Designing a minibinder against a ferredoxin-type protein

We start with a minibinder of 63 residues that lays two helices against its target, a 4Fe-4S ferredoxin-type domain-containing protein from Alphaproteobacteria. Every structure and binding effect here is a computed prediction; nothing has been measured.

Target sequence: MTDVPDLQRRHFLLGRFAETSQPAEPPVAVITQSCFAHRGVACMSCRDVCPTGAVRFALALGGARPRINTDRCTGCGVCAQACPAEAIRLAPLEAAS

Starting binder sequence: SSPKEEMLRILEEALKALKRWIRRLRRMLREGEGDPKILEKIYRNAKKLYKRFQDEYDALRRQ

Folding the sequences together gives this model.
């Protein structure tokens, strides 16, 4: 077995240990009040396409309402692509809270 | 305005947005823009949603 170590990959992974004391986190999806579900019209397009299951719908007054589990959200933006109301945007986690 | 009238207005807004979105999705699929597997799923879901909202609009208007 003659595996040659990937020195470029090793340098890429290890050479940055020092500086990114606060590495940029990926953005998360934020669902705004423009969402049709928040206005009483059930739309589940974002849940149907989310690859990690980060979009959940919970029963609430007036129907099911979407929520984003930020622990599962990778910031991929597919839910925003699927939203006909353009109600989903990507934002830093700090702005989302 | 009444709750019925507001809901009809929201449904009409949603139908207009879906029509525009479906046209854009079809164009993106034809031009190879984006991930076609994901876009085809979104496109099919958008068409089903359009029909559902139309049915909901028509049913509410008949009340």
């Amino acid at each position: 077995m003659t595996d040659v170590p990937d020195l470029q990959r090793r340098h890429f992974l290890l050479g940055r240990f020092a500086e990114t004391s606060q590495p940029a986190e990926p953005p998360v999806a934020v669902i705004t009040q423009s969402c049709f579900a928040h206005r009483g019209v059930a739309c589940m397009s974002c849940r149907d396409v989310c690859p990690t299951g980060a979009v959940r719908f919970a029963l609430a007054l007036g129907g099911a309402r979407p929520r984003i589990n930020t622990d599962r959200c990778t910031g991929c933006g597919v839910c925003a692509q699927a939203c006909p109301a353009e109600a989903i945007r990507l934002a830093p986690l700090e702005a989302a809270s | 305005s009444s709750p019925k009238e507001e809901m009809l207005r929201i449904l009409e807004e949603a139908l207009k947005a879906l029509k525009r979105w479906i046209r854009r999705l079809r164009r993106m699929l034809r031009e190879g823009e984006g991930d076609p597997k994901i876009l085809e799923k979104i496109y099919r879901n958008a068409k089903k949603l359009y029909k559902r909202f139309q049915d909901e609009y028509d049913a509410l208007r008949r009340q």

On the binder's first helix, Met7, Ile10 and Leu11 cover the target from Arg39 to Val41, and Glu13 forms a salt bridge with that arginine. Further along, Ala14 and Ala17 meet target Phe36, while Leu18 and Trp21 reach target Pro84. The second helix sets Ile38 and Ile42 against the target helix bearing Val78, Gln81 and Ala82, then brings Leu49, Arg52 and Phe53 to the target loop from Val41 to Cys43. This design is the current lead until a variant outranks it.

1. Our first mutation is Glu56Gln, which removes a charge from a second-helix residue with no persistent target contact. Predicted affinity is essentially unchanged. The glutamine finds no lasting partner either, which probably explains the indifference, and we keep the starting design.

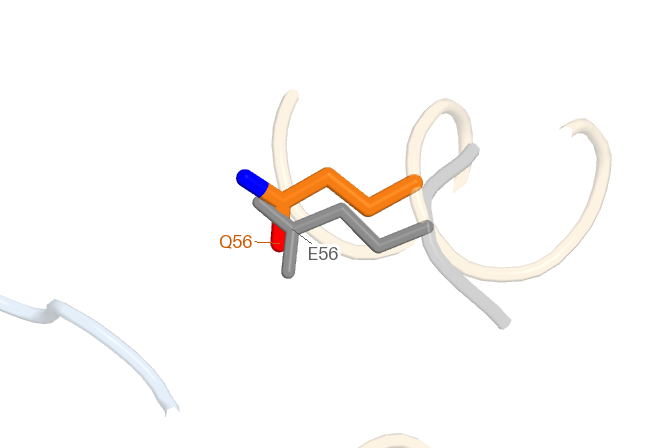
Glu56Gln, with the old side chain gray and the new one orange; target residues, blue in close-ups, are too distant to appear here. The close-ups each come from a single predicted structure, whose polar contacts are dashed; the description keeps to bonds found in a majority of the models.

2. Next come Lys41His and Arg52Tyr. The original residues hydrogen-bond to the target backbone, at Asp48 and Ala42 respectively. The variant ranks worse and is set aside. The model cannot place it reliably, so we have no new contacts to read. The rings may fit less easily than long, flexible side chains, but we cannot tell which mutation matters.

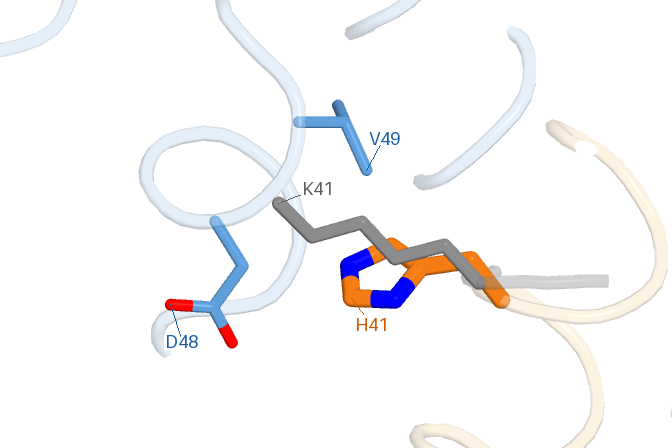
Lys41His beside target Asp48 and Val49.

3. This variant combines Glu13Asp, Leu49Met and Arg52Glu. In the current lead, these positions supply the salt bridge to target Arg39, a contact with Cys43 and the bond to the Ala42 backbone. By the model, the variant is less likely to bind. Its placement is uncertain; a shorter acid might struggle to reach Arg39, though the other mutations could equally be responsible.

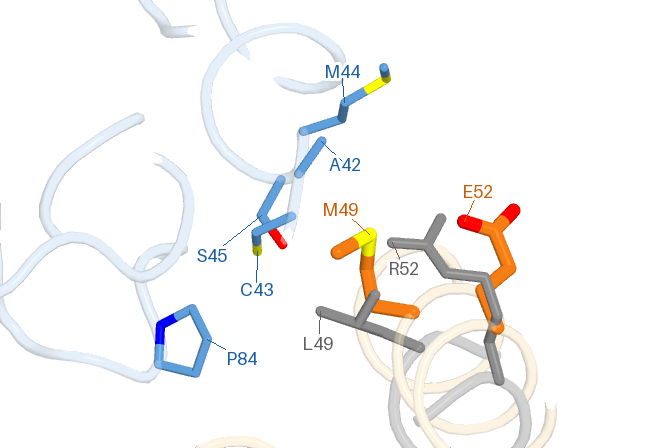
Leu49Met and Arg52Glu with target Ala42, Cys43, Met44, Ser45 and Pro84.

4. Now take Glu13Met with Asn45Tyr. Binder Glu13 pairs with target Arg39, while Asn45 only grazes target Asp48 and Val49. Predicted affinity decreases sharply, and no dependable arrangement emerges. Methionine cannot form a salt bridge and tyrosine needs much more room than asparagine, so either could contribute.

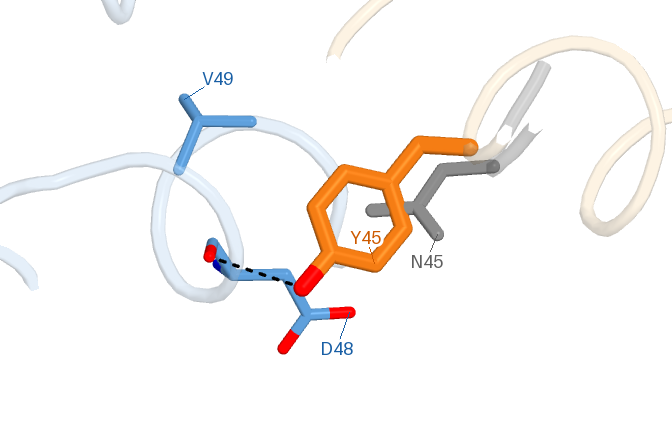
Asn45Tyr near target Asp48 and Val49.

5. Ala14Trp, Met28His and Ile42Thr involve both helices. Ala14 rests against target Phe36, Met28 just reaches Gln81, and Ile42 lies on Gln81 and Ala82. The combination ranks far worse, leaving the binding geometry unresolved. Plausibly, tryptophan crowds a space suited to alanine, or threonine gives up useful nonpolar surface.

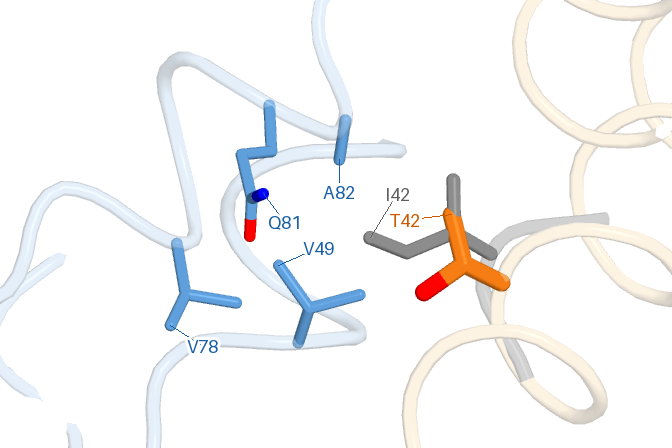
Ile42Thr, with the variant laid onto the earlier design's pose, among target Val49, Val78, Gln81 and Ala82.

6. Ala17Lys puts a long, charged side chain where a methyl group meets target Phe36. The ranking hardly moves, and the current lead stays. The lysine keeps that contact but sits near the like charge of target Arg39, while binder Phe53 gains a contact with Phe36. A little repulsion and a little extra packing may cancel.

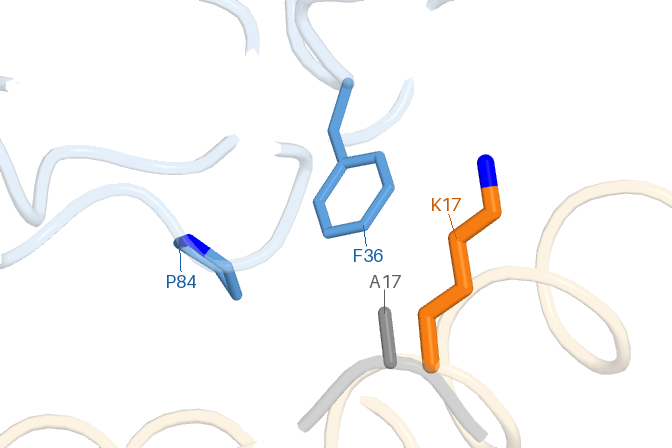
Ala17Lys with target Phe36 and Pro84.

7. Here we have Leu18Tyr, Leu39Glu and Ile42Glu. Leu18 leans on target Pro84, Leu39 brushes Gln81, and Ile42 covers Gln81 and Ala82. Together they are predicted to weaken binding. Without a trustworthy complex we can only infer why: replacing two hydrophobic residues with acids may disturb the interface or the packing between the binder's own helices.

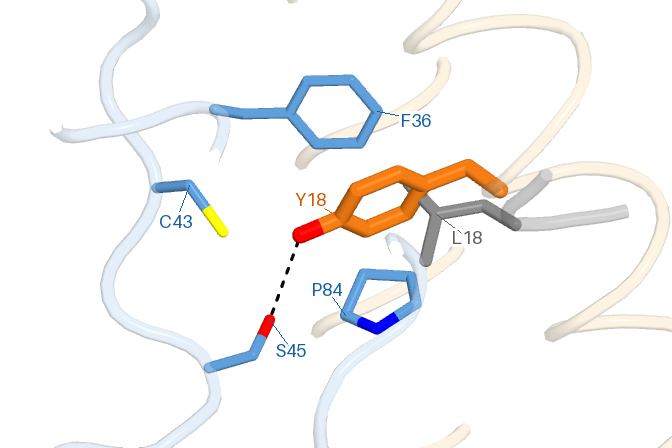
Leu18Tyr among target Phe36, Cys43, Ser45 and Pro84.

8. Leu11Ala, Glu13His and Arg52Glu alter the binder's partners for target Val41, Arg39 and Ala42, respectively. The model finds this variant much less likely to bind and settles on no clear position for it. Less coverage of Val41 and loss of the acid facing Arg39 are reasonable suspects, although neither is tested alone.

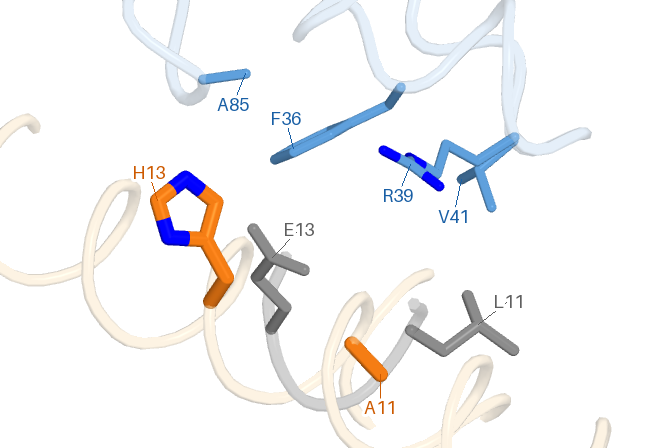
Glu13His and Leu11Ala with target Phe36, Arg39, Val41 and Ala85.

9. Asn45Asp turns an amide into an acid of similar size, where the binder lightly touches target Asp48 and Val49. Predicted affinity holds about level, so the mutation is not kept. The new acid lies near the like charge of Asp48, and binder Lys41 loses its bond to that residue's backbone. Binder Phe53 picks up target Phe36, perhaps compensating.

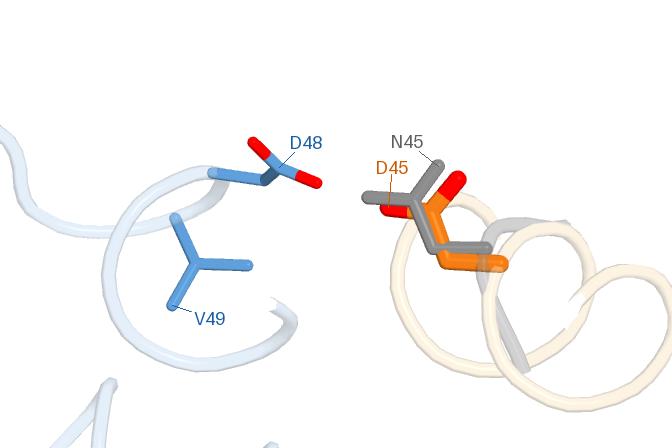
Asn45Asp next to target Asp48 and Val49.

10. Consider Met7Arg, Ile38Leu and Ile42Lys. Met7 sits against target Gly40, Ile38 against Val78, and Ile42 against Gln81 and Ala82. We see a large decrease in predicted affinity, with no reliable docking. As in variants 5 and 7, position 42 has become more polar, which suggests a preference for hydrocarbon there, though other mutations accompany it each time.

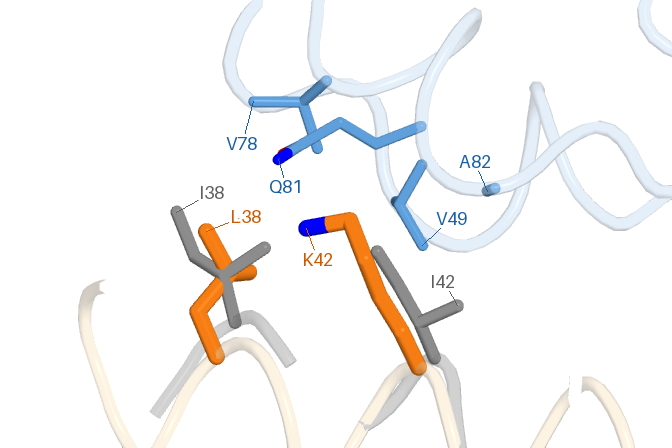
Ile42Lys and Ile38Leu, with the variant overlaid on the earlier design's pose, near target Val49, Val78, Gln81 and Ala82.

11. Ile10Asn comes paired with Asn45His. Ile10 contacts target Arg39 and Val41, and Asn45 skims Asp48 and Val49. This variant ranks about even with the current lead, which stays. Asn10 hydrogen-bonds to the target's Arg39 backbone, and His45 bonds to target Ser45 while lying against Asp48. However, the binder loses its Glu13 salt bridge and the bond from Lys41, so gains and losses seem to balance.

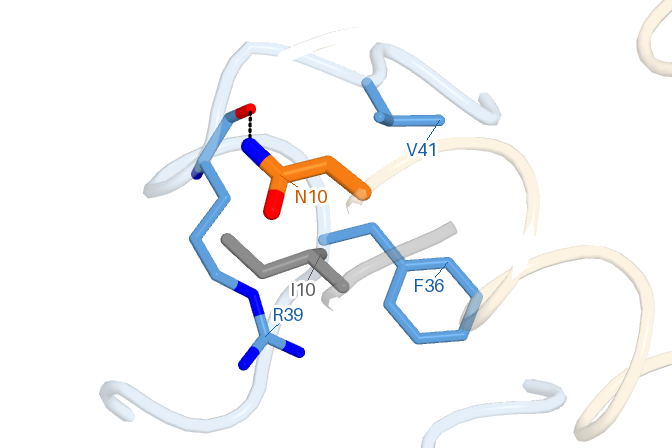
Ile10Asn alongside target Phe36, Arg39 and Val41.

12. Now Ala17Lys and Glu56Gln return, joined by Leu18Ser. Ala17 contacts target Phe36, Leu18 contacts Pro84, and Glu56 has no regular partner. The combination is predicted to strengthen binding and becomes the current lead. Lys17 and Ser18 make only glancing contact, but Gln56 now rests on target Ala42 and hydrogen-bonds to its backbone. Binder Asn45 engages target Ser45 and Val49, and Ile42 reaches Val78. Meanwhile, binder Lys41 and Arg52 lose their bonds to the target backbone, and Trp21 leaves Pro84. Since the returning mutations are each neutral alone, the smaller serine may let the binder settle differently, by itself or with their help.

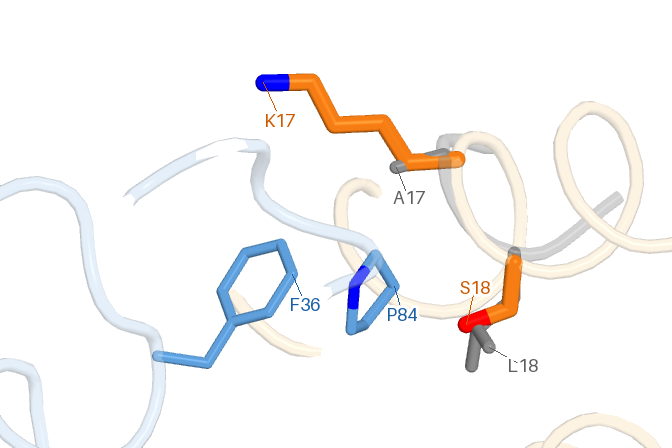
Ala17Lys and Leu18Ser with target Phe36 and Pro84.

13. On that background come Trp21Lys and Ile42Leu. Trp21 lies against target Gln81 and Glu86 and bonds to the Gln81 backbone; Ile42 touches Val78, Gln81 and Ala82. Predicted affinity increases greatly, and both mutations carry forward. Lys21 retains the backbone bond and contacts Ala82, while Leu42 stays on Gln81 and Ala82. A flexible amine may suit the backbone oxygens here, or leucine may fit more comfortably, but these modest contact changes do not explain so large a gain.

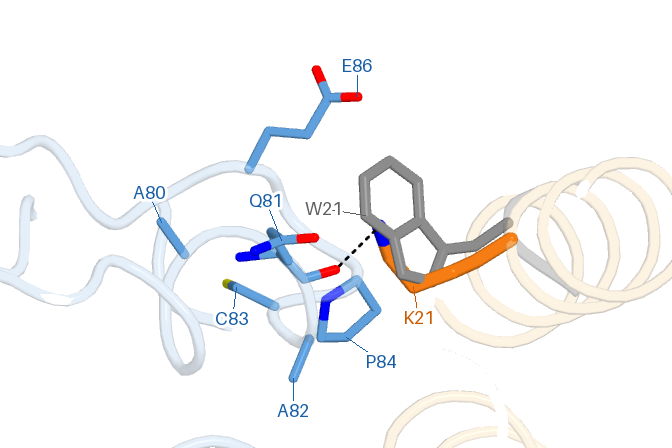
Trp21Lys beside the target stretch from Ala80 to Pro84, and Glu86.

14. Arg52Asp reverses the charge of a residue that now only skirts target Ala42, Cys43, Met44 and Asp48. By the model, this variant is more likely to bind, and it becomes the current lead. Asp52 has no persistent target partner, so the contacts offer no clear explanation. Shedding a long, underused side chain might help. Glutamate here appears in poorer variants, but with other mutations and in a design where the arginine still makes a hydrogen bond.

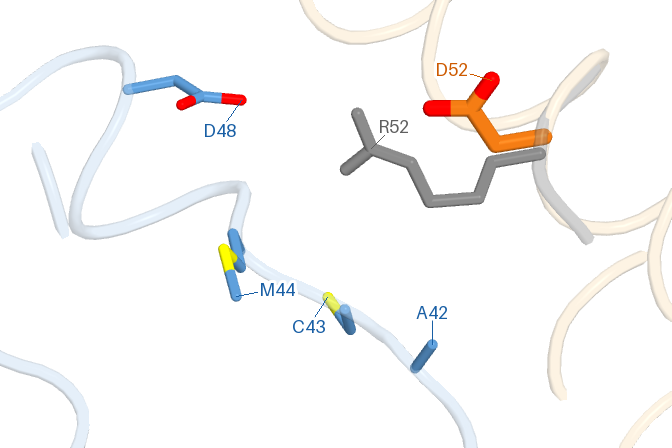
Arg52Asp with target Ala42, Cys43, Met44 and Asp48.

15. Next are Glu13Leu, Leu42Lys and Asn45Gly. Glu13 touches target Phe36 and pairs with Arg39, Leu42 covers Gln81 and Ala82, and Asn45 bonds to target Ser45 and touches Val49. The variant ranks far worse and is dropped. Leu13 keeps Phe36 without the salt bridge, Lys42 trades packing for a hydrogen bond to Gln81, and Gly45 holds nothing steadily. Binder Lys41 also releases target Val49, and binder Leu49 releases Cys43. The damage probably reflects loosening across both helices.

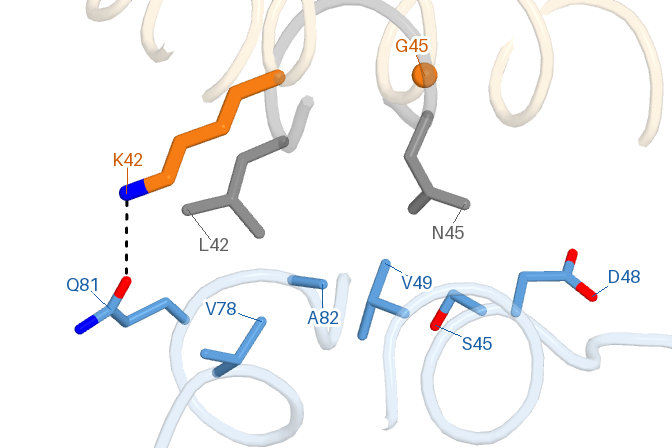
Leu42Lys and Asn45Gly among target Ser45, Asp48, Val49, Val78, Gln81 and Ala82.

16. Leu11Phe enlarges the binder residue resting on target Val41. It is predicted to leave binding much the same, and the current lead stands. Phenylalanine keeps the contact; elsewhere, binder Ile10 loses Val41 and binder Lys48 gains a salt bridge to target Asp48. The site appears to accept either hydrophobic side chain.

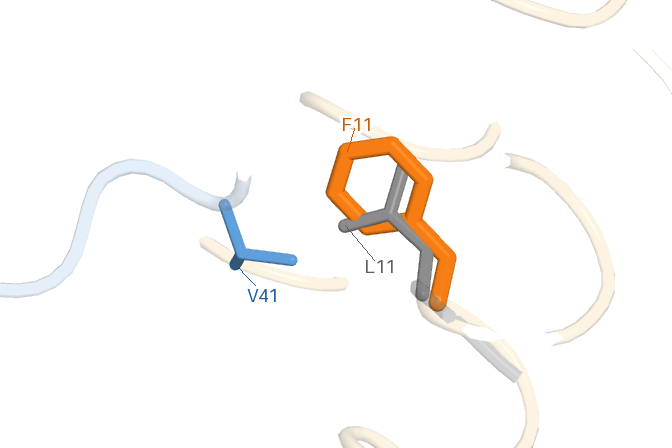
Leu11Phe against target Val41.

The best design overall is variant 14, carrying Ala17Lys, Leu18Ser, Trp21Lys, Ile42Leu, Arg52Asp and Glu56Gln. It ranks far better than the start, and its interface is modelled with confidence.

Final binder sequence: SSPKEEMLRILEEALKKSKRKIRRLRRMLREGEGDPKILEKLYRNAKKLYKDFQDQYDALRRQ

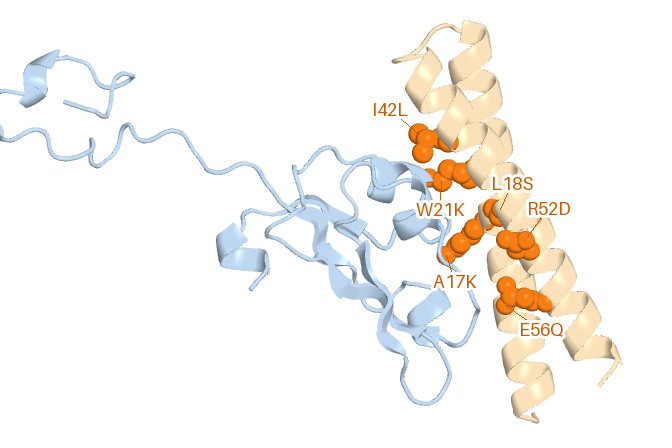
The whole final complex, with the target pale blue, the binder pale orange and side chains that differ from the start as orange spheres.

So what does this target want? The predictions favor nonpolar coverage from both helices. On the first, Met7, Ile10, a leucine or phenylalanine at 11 and a small Ala14 cover target Phe36 and Arg39 to Val41. On the second, Leu42 meets target Gln81 and Ala82, while Leu49 and Phe53 share target Cys43 and Pro84.

Around those patches, the predictions favor well-placed polar groups: Glu13 facing target Arg39, and Asn45 bonding to target Ser45. Several long side chains address the target's backbone, with Lys21 reaching Gln81 and Cys83, Lys41 reaching Val49, and Gln56 reaching Ala42. This arrangement comes with short residues at binder positions 18 and 52.

As for what to avoid, every variant with a polar or charged residue at binder position 42 ranks lower, as does every variant replacing Glu13. Tryptophan at 14, alanine at 11, and tyrosine or glycine at 45 also deserve caution. All these warnings come from combined mutations, and variant 11 suggests that the Glu13 salt bridge can be traded for other bonds. On balance, the predictions favor keeping the nonpolar patches covered and surrounding them with side chains that can hydrogen-bond to the target.